# Designing a minibinder against peptide-methionine (R)-S-oxide reductase

The target was peptide-methionine (R)-S-oxide reductase from Protostomia.

Target sequence: MNILRLVAEERERKKQQSASPEFRKLEEAASGKDKGVCPIRMEKERLRKSLTPVEYYVTQERGTERPFSGKHLREKGDGLYTCVVCDNTLFRSDQKFDTMCGWPAFSDVIAQGKVTLSKDMSHGSQRIEVSCSQCNAHVGHVFDDGPKPAKIRYCVNSASLDFKKHSTV

Starting binder: QKLSEEEKIELLKKLGYLAEDVMHMKHENGGKLTEKQKKAIRKAISKDILEKAKKGDEEALEWVEFLKEQVEQ

Predicted starting complex, target first:
Amino acid sequence: MNILRLVAEERERKKQQSASPEFRKLEEAASGKDKGVCPIRMEKERLRKSLTPVEYYVTQERGTERPFSGKHLREKGDGLYTCVVCDNTLFRSDQKFDTMCGWPAFSDVIAQGKVTLSKDMSHGSQRIEVSCSQCNAHVGHVFDDGPKPAKIRYCVNSASLDFKKHSTV
Amino acid sequence: QKLSEEEKIELLKKLGYLAEDVMHMKHENGGKLTEKQKKAIRKAISKDILEKAKKGDEEALEWVEFLKEQVEQ
């Protein structure tokens, strides 16, 4: 029995114990269809030059950064997290919370429509992918194990984000 | 006998998603894996995945070591 079947079985059992209404709305909103195709060859060459290798791998190839390696994992400052590719604002610092998972976690997006949610069946697991709504850069996934009451956890890659610290007085 | 660039990317994505699943399971279980989960993870680190990781992709080997650490606790 592989881990993918085990994960699927555990998720079905957990559904009987109730995902939150908020998470169920995210599941319903998630598209099973491909997102719009990002970019032609010229745009990719520009991105390879402007992004670090890990940023390109994560945002453009839907990679996952190493756990516990991300520059924003331990960030505690007040500010906004923006898409590293197009500067779309995605999360506020007050939505960030600590986990033991090894990647940054947020309990909500900054506003409706700033991210796109898609069902992700690649590599045999069912996931809800989170991507930037402006440029389709991969950001991470959303899970149903976040803080009460919503139980939503956006598990995201630091490599998809820049942090814009609030001005100090 | 190195992997092609496309094969390396696909392997790294598979390993990264596997690690995310493992850490998600730990998170749901209060930071611990059950023996059933550990067994499944050991099986997911198949001989084929291990052989592909050994074909000169040090990053893939590091992902495999991370996964092994999770099951040994």
């Amino acid at each position: 029995m592989n881990i993918l079947r085990l994960v699927a079985e555990e998720r079905e059992r957990k559904k009987q114990q109730s995902a939150s209404p908020e998470f169920r709305k995210l599941e319903e909103a998630a598209s099973g269809k491909d997102k719009g195709v990002c970019p032609i060859r010229m745009e990719k060459e520009r991105l390879r030059k402007s992004l670090t290798p890990v940023e390109y791998y994560v945002t453009q190839e839907r990679g996952t950064e190493r756990p516990f390696s991300g520059k924003h994992l331990r960030e505690k400052g007040d500010g906004l997290y923006t898409c590293v590719v197009c500067d779309n604002t995605l999360f506020r610092s007050d939505q960030k919370f600590d986990t033991m998972c090894g990647w940054p976690a947020f309990s909500d997006v900054i506003a409706q429509g700033k991210v796109t949610l898609s069902k992700d069946m690649s590599h045999g697991s069912q996931r809800i992918e989170v991507s930037c709504s402006q440029c389709n850069a991969h950001v991470g996934h959303v899970f149903d194990d976040g803080p009460k009451p919503a139980k939503i956890r956006y598990c995201v890659n630091s490599a998809s984000l820049d942090f814009k610290k609030h001005s100090t007085v | 006998q190195k992997l092609s660039e496309e094969e390396k990317i696909e392997l790294l994505k598979k390993l990264g998603y596997l690690a995310e699943d493992v850490m998600h399971m730990k998170h749901e279980n209060g930071g611990k894996l059950t023996e059933k989960q550990k067994k499944a993870i050991r099986k997911a680190i198949s001989k084929d995945i291990l052989e592909k990781a050994k074909k000169g992709d040090e990053e893939a080997l590091e992902w495999v070591e991370f996964l092994k650490e999770q099951v040994e606790q």

All structures and binding effects here were computed, not measured, and may be mistaken.

## 1. Gly16Pro + Tyr17His + Ala19Leu

In the starting binder, the first parent, Gly16 grazed target Thr64 and Ala19 grazed target Trp103. Tyr17 lay against target Asp120, His123, Arg127 and His141. These substitutions were predicted to weaken binding greatly and were dropped. No reliable binding mode emerged; proline may have disrupted helix 1, though its effect was not isolated.

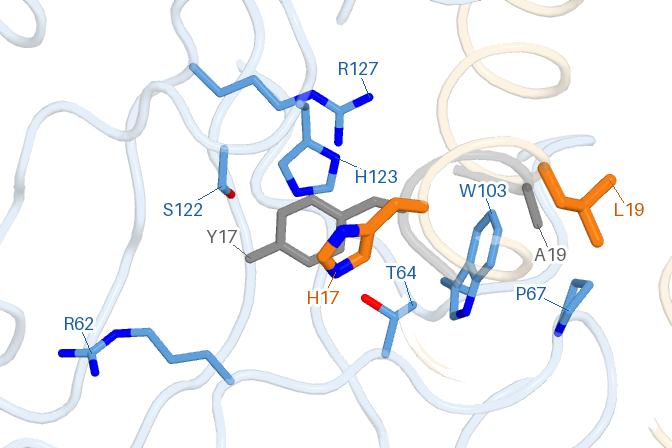
Tyr17His and Ala19Leu near target Trp103, His123 and Arg127, with old side chains gray, new ones orange and target residues blue. Only one of the repeated predictions is pictured each time, with dashes for its possible hydrogen bonds; the discussion ignores those that don't recur across predictions.

## 2. His27Ser + Glu28Lys + Phe66Glu

His27 touched target Thr99 and Cys101, Glu28 sat near the target's like-charged Glu10 and Asp145, and Phe66 rested on target Pro67. Predicted binding was essentially unchanged, so the parent stayed. All three new residues made only glancing contact, and relief of repulsion perhaps offset the lost packing.

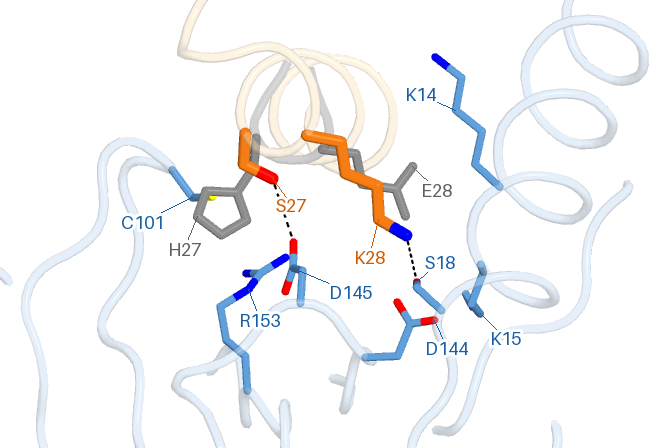
Glu28Lys and His27Ser with target Lys14, Cys101 and Asp145.

## 3. Lys13Ala + Leu18Asp + Met23Leu

Lys13 contacted target Tyr57, Glu61 and Arg62, Leu18 met target Ile3, and Met23 covered target Cys101 and Trp103. The design was predicted to bind far more weakly and was discarded. It could not be placed with confidence, possibly because a charge suited the nonpolar site beside target Ile3 poorly.

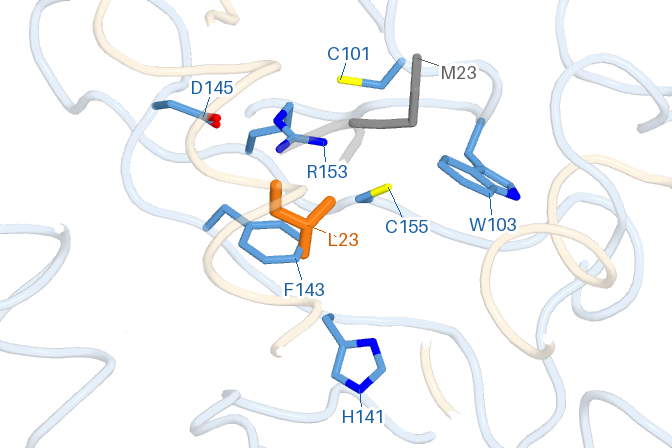
Met23Leu, overlaid on the parent's pose, with target Cys101 and Trp103.

## 4. Lys13His + His24Met + Lys43Glu

Lys13 hydrogen-bonded to the backbone of target Glu61, His24 bonded to target Asp145 and Arg153, and Lys43 scarcely reached target Met1. Together the substitutions were predicted to strengthen binding, giving a new parent.

His13 added a bond to the target backbone at Arg62, and Glu43 did so at Met1. Met24 still packed against target Phe143 and Asp145, without histidine's hydrogen bonds. The new backbone bonds plausibly outweighed that loss.

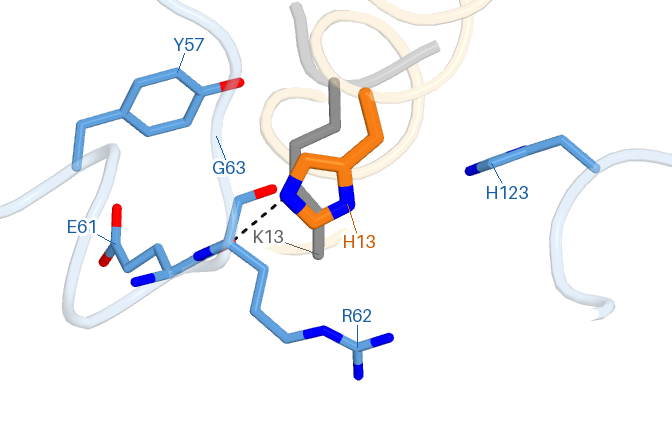
Lys13His with target Tyr57, Glu61 and Arg62.

## 5. Gly16Pro + Val22Met + Glu28Gln + Glu59His

Gly16, Val22 and Glu59 brushed target Thr64, Ile3 and Arg66, respectively, while Glu28 now formed a salt bridge with target Lys14. Weaker binding was predicted, and the parent was retained.

The binder shifted, losing that bridge and hydrogen bonds to target Glu61 and Asp120. Proline, which lacks the amide hydrogen that helices rely on, may have contributed.

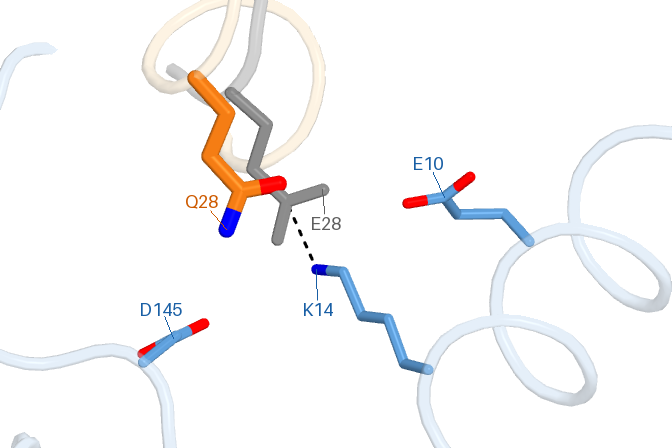
Glu28Gln with target Glu10, Lys14 and Asp145.

## 6. Gly16Lys + His27Val + Phe66Ile

Gly16 lay just within reach of target Thr64, His27 touched target Cys101, and Phe66 met target Pro67. This combination was predicted to weaken binding sharply and was set aside. Without a dependable model of the complex, crowding by the long lysine was only one possible explanation.

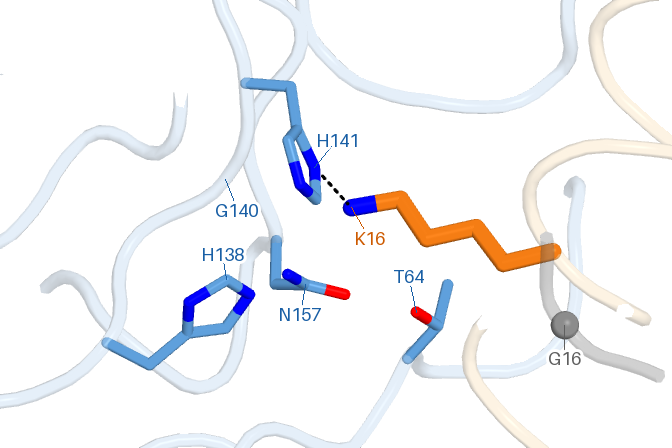
Gly16Lys with target Thr64, His138 and His141.

## 7. Met23Ser + His27Ser + Lys36Met + Glu43Arg

Met23 nestled against target Phe68, Cys101 and Trp103, with His27 also on that cysteine. Lys36 and Glu43 both contacted target Met1. Predicted binding weakened, leaving the parent in place.

Ser27 hydrogen-bonded to target Asp145, but Ser23 reached neither aromatic ring, and Met36 and Arg43 made no lasting contact. Those losses probably outweighed the new bond.

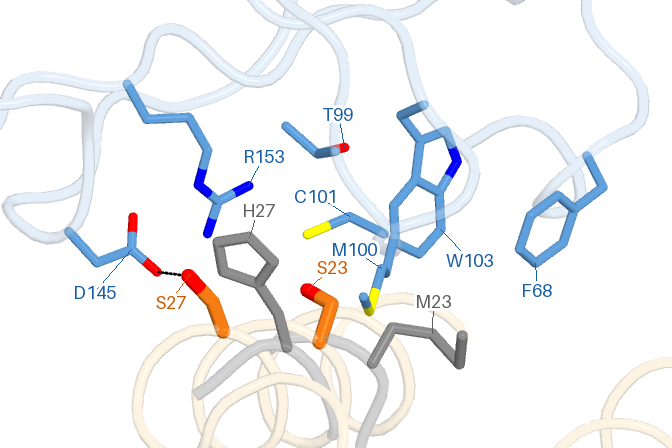
Met23Ser and His27Ser with target Phe68, Cys101, Trp103 and Asp145.

## 8. Leu12Phe + His27Arg + Ala44Asp

Leu12, His27 and Ala44 rested against target Tyr57, Cys101 and Ile3, respectively. Replacing them was predicted to strengthen binding, and this design became the parent.

Arg27 formed a salt bridge and a backbone hydrogen bond with target Asp145, despite the positive target Arg153 nearby. Asp44 bonded to the backbone of target Asn2 and Ile3, at the start of a helix, where exposed amide groups suit a carboxylate. Phe12 only skimmed target Tyr57, so the polar contacts were the likelier contributors.

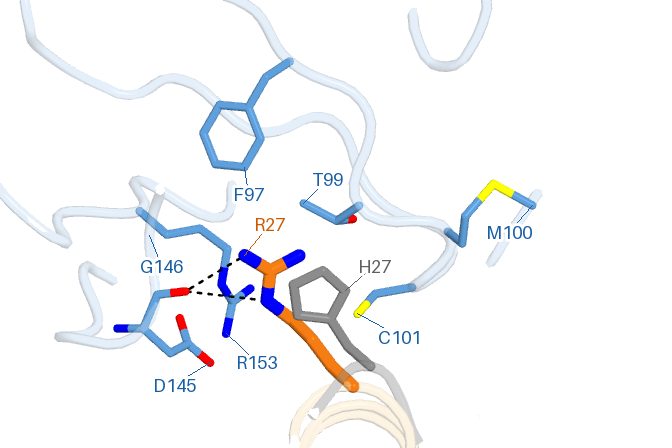
His27Arg with target Cys101, Asp145 and Arg153.

## 9. Leu18Gly + Glu20Phe + Glu28Trp + Phe66Ser

Leu18 touched target Met1, Ile3 and His123, and Phe66 touched target Pro67 and Phe68. Glu20 and Glu28 paired with target Arg127 and Lys14, respectively. A large predicted loss of binding ruled the design out. No convincing pose remained, perhaps because both salt bridges and much nonpolar surface were removed at once.

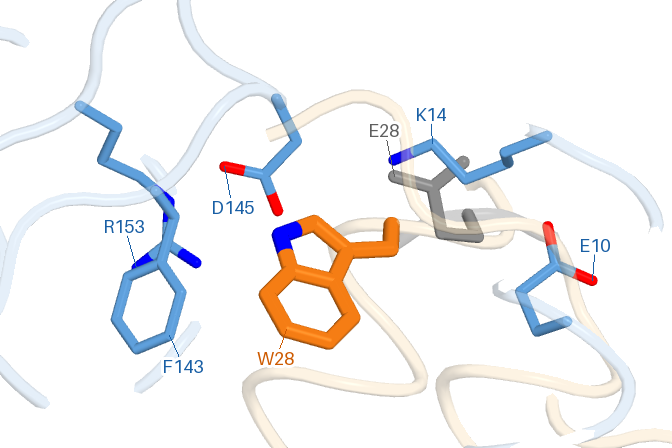
Glu28Trp, overlaid on the parent's pose, with target Glu10, Lys14 and Asp145.

## 10. Ile9Leu + Gly16Asp + Tyr17Phe + Trp63Tyr

Ile9 met target Glu61, Gly16 grazed target Thr64, Tyr17 hydrogen-bonded to target Asp120 and His141, and Trp63 spanned target Thr64 to Pro67. The set was predicted to strengthen binding and was carried forward.

Asp16 hydrogen-bonded to the target's Tyr57 and Thr64 backbone, and Leu9 also reached that tyrosine. Phe17 packed against target Ser122 and His123 without hydrogen bonds, while Tyr63 kept only target Arg66. The anchoring by a short acidic side chain at position 16 may have repaid these losses.

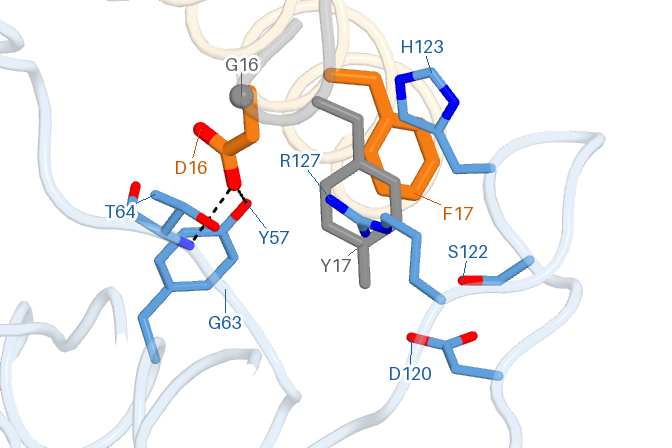
Tyr17Phe and Gly16Asp with target Tyr57, Thr64 and His123.

## 11. Met24Gln + Met25Phe + Glu28Lys + Val71Ile

Met24 lightly touched target Asp145 and Arg153, Met25 met target Ile3, and Glu28 paired with target Lys14; Val71 had no persistent contact. Predicted binding stayed about level, and the parent was kept.

Gln24 hydrogen-bonded to target Asp145 and Arg153, and Phe25 additionally reached target Leu6 and Val7. Lys28, however, replaced a salt bridge with like charges, possibly cancelling the gains.

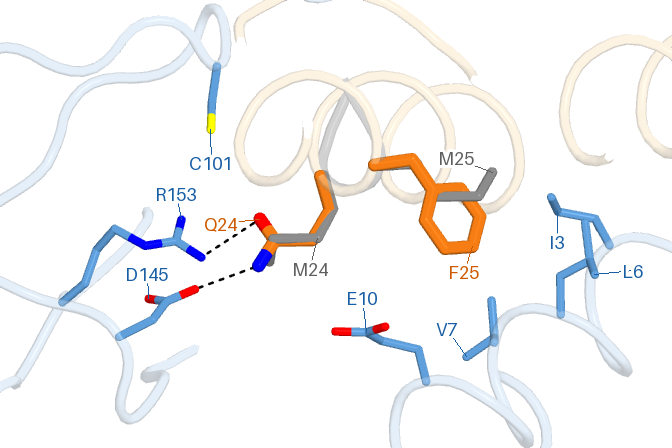
Met25Phe and Met24Gln with target Ile3, Leu6, Val7, Asp145 and Arg153.

## 12. Met23Trp + Glu28Leu + Tyr63Phe

Met23 contacted target Pro67, Phe68, Cys101 and Trp103, Glu28 bridged to target Lys14, and Tyr63 leaned on target Arg66. The substitutions were predicted to weaken binding and were not adopted.

Trp23 and Phe63 kept the same partners, whereas Leu28 offered packing without a salt bridge. Lost attraction or tryptophan's bulk could have been responsible; the contacts did not settle it.

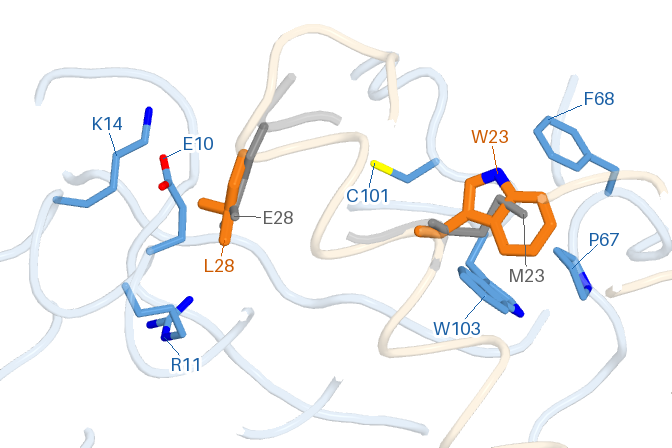
Met23Trp and Glu28Leu with target Lys14, Phe68 and Trp103.

## 13. His13Leu + Asp16Leu + Arg27Gln

His13, Asp16 and Arg27 hydrogen-bonded to the target backbone at Glu61, Thr64 and Asp145, respectively. Much weaker binding was predicted, so the parent stood. The modelled placement was unreliable, plausibly because leucine side chains cannot hydrogen-bond and glutamine cannot replace arginine's salt bridge.

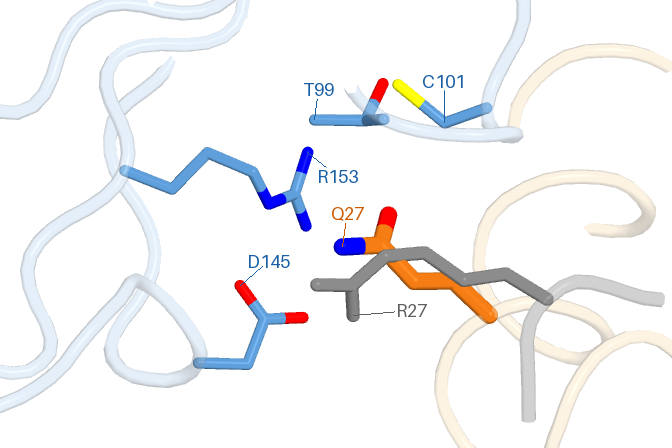
Arg27Gln with target Cys101, Asp145 and Arg153.

## 14. Asp16Gln + Phe17Tyr + Ile41Tyr

Asp16 bonded to target Tyr57 and Thr64, Phe17 lay on target Ser122 and His123, and Ile41 touched target Ile3. These changes were predicted to weaken binding severely and were dropped. No trustworthy complex resulted. Tyr17 had been accommodated earlier, so suspicion fell on the longer Gln16 or bulkier Tyr41.

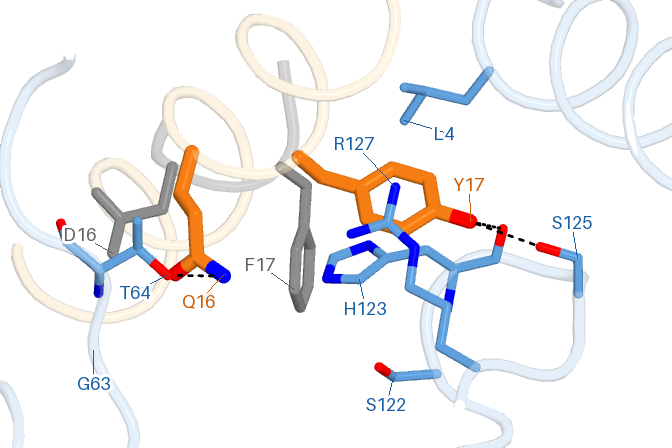
Phe17Tyr and Asp16Gln with target Thr64, Ser122 and His123.

## 15. Leu15Met + Asp21Glu + Met25Phe + Phe66Leu

Leu15 made no consistent contact, Asp21 touched target Ile3, Val7 and His123, Met25 met target Ile3, and Phe66 met target Pro67. The combination was predicted to strengthen binding and became the parent.

Phe25 spread across target Ile3, Leu6, Val7 and Glu10, Leu66 added target Arg66, and the unchanged Phe17 gained target Ile3, Leu4 and Arg127. Glu21 lost the hydrogen bond to target His123, and Met15 remained uninvolved. Broader packing on the target's first helix probably helped, although Phe25 had brought no net gain in design 11.

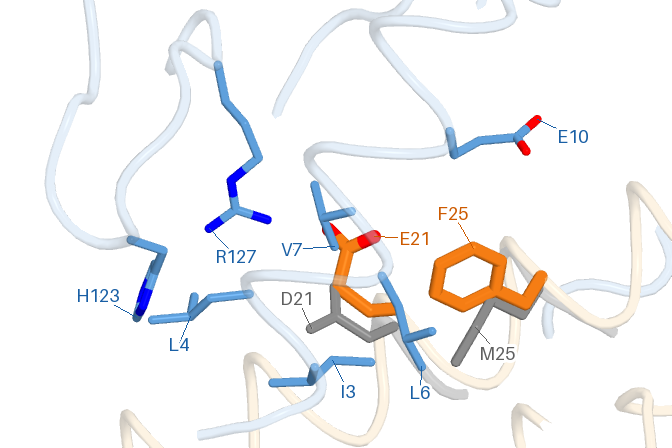
Asp21Glu and Met25Phe with target Ile3, Leu6, Val7 and Glu10.

## 16. Phe12Arg + Asp44Ala + Val71Ile

Phe12 packed against target Tyr57 and Arg66, Asp44 bonded to target Asn2 and Ile3, and Val71 had no regular partner. Binding was predicted to weaken, and the parent remained.

Arg12 kept only target Tyr57, Ala44 merely packed against target Ile3, and Ile71 stayed off the interface. Losing the aspartate's hydrogen bonds was a likely cost, consistent with design 8.

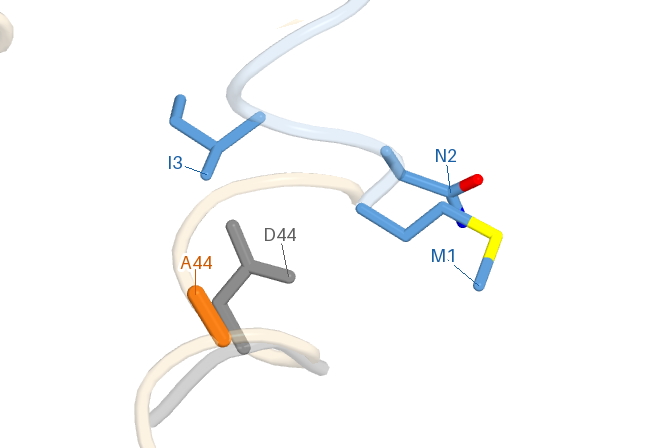
Asp44Ala with target Met1, Asn2 and Ile3.

## What this target wants from a binder

Design 15 was the best overall, with predicted binding far stronger than at the start.

Final sequence: QKLSEEEKLELFHKMDFLAEEVMMFKRENGGKLTEKQKKAIREDISKDILEKAKKGDEEALEYVELLKEQVEQ

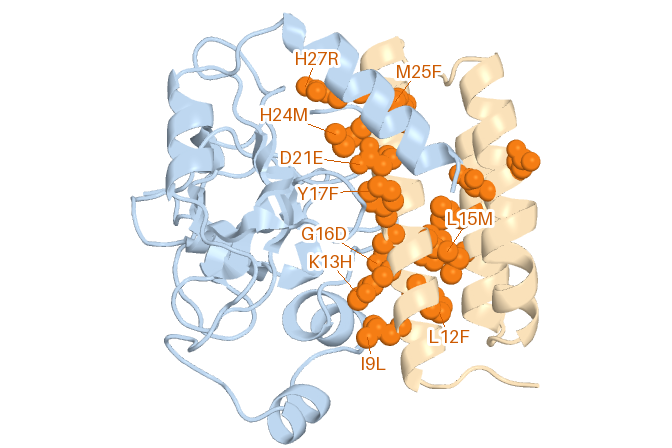
The final complex, with the target pale blue, the binder pale orange and side chains differing from the start as orange spheres.

Substitutions always came in groups, so individual preferences remained inferences. The predictions favored polar side chains that gripped the target's backbone: His13 at target Glu61, Asp16 at target Thr64, Arg27 at target Asp145, and Asp44 at target Asn2 and Ile3. Glu20 and Glu28 supplied salt bridges to target Arg127 and Lys14.

They also favored nonpolar packing, with Phe17, Leu18, Phe25 and Ile41 around target Ile3, Leu9 and Phe12 on target Tyr57, and the flexible Met23 against target Phe68, Cys101 and Trp103.

The changes to avoid were those shared by designs with weaker predicted binding: proline, lysine, leucine or glutamine at binder position 16, replacement of Leu18 or Met23, and removal of the side chains that hydrogen-bonded to the target's backbone.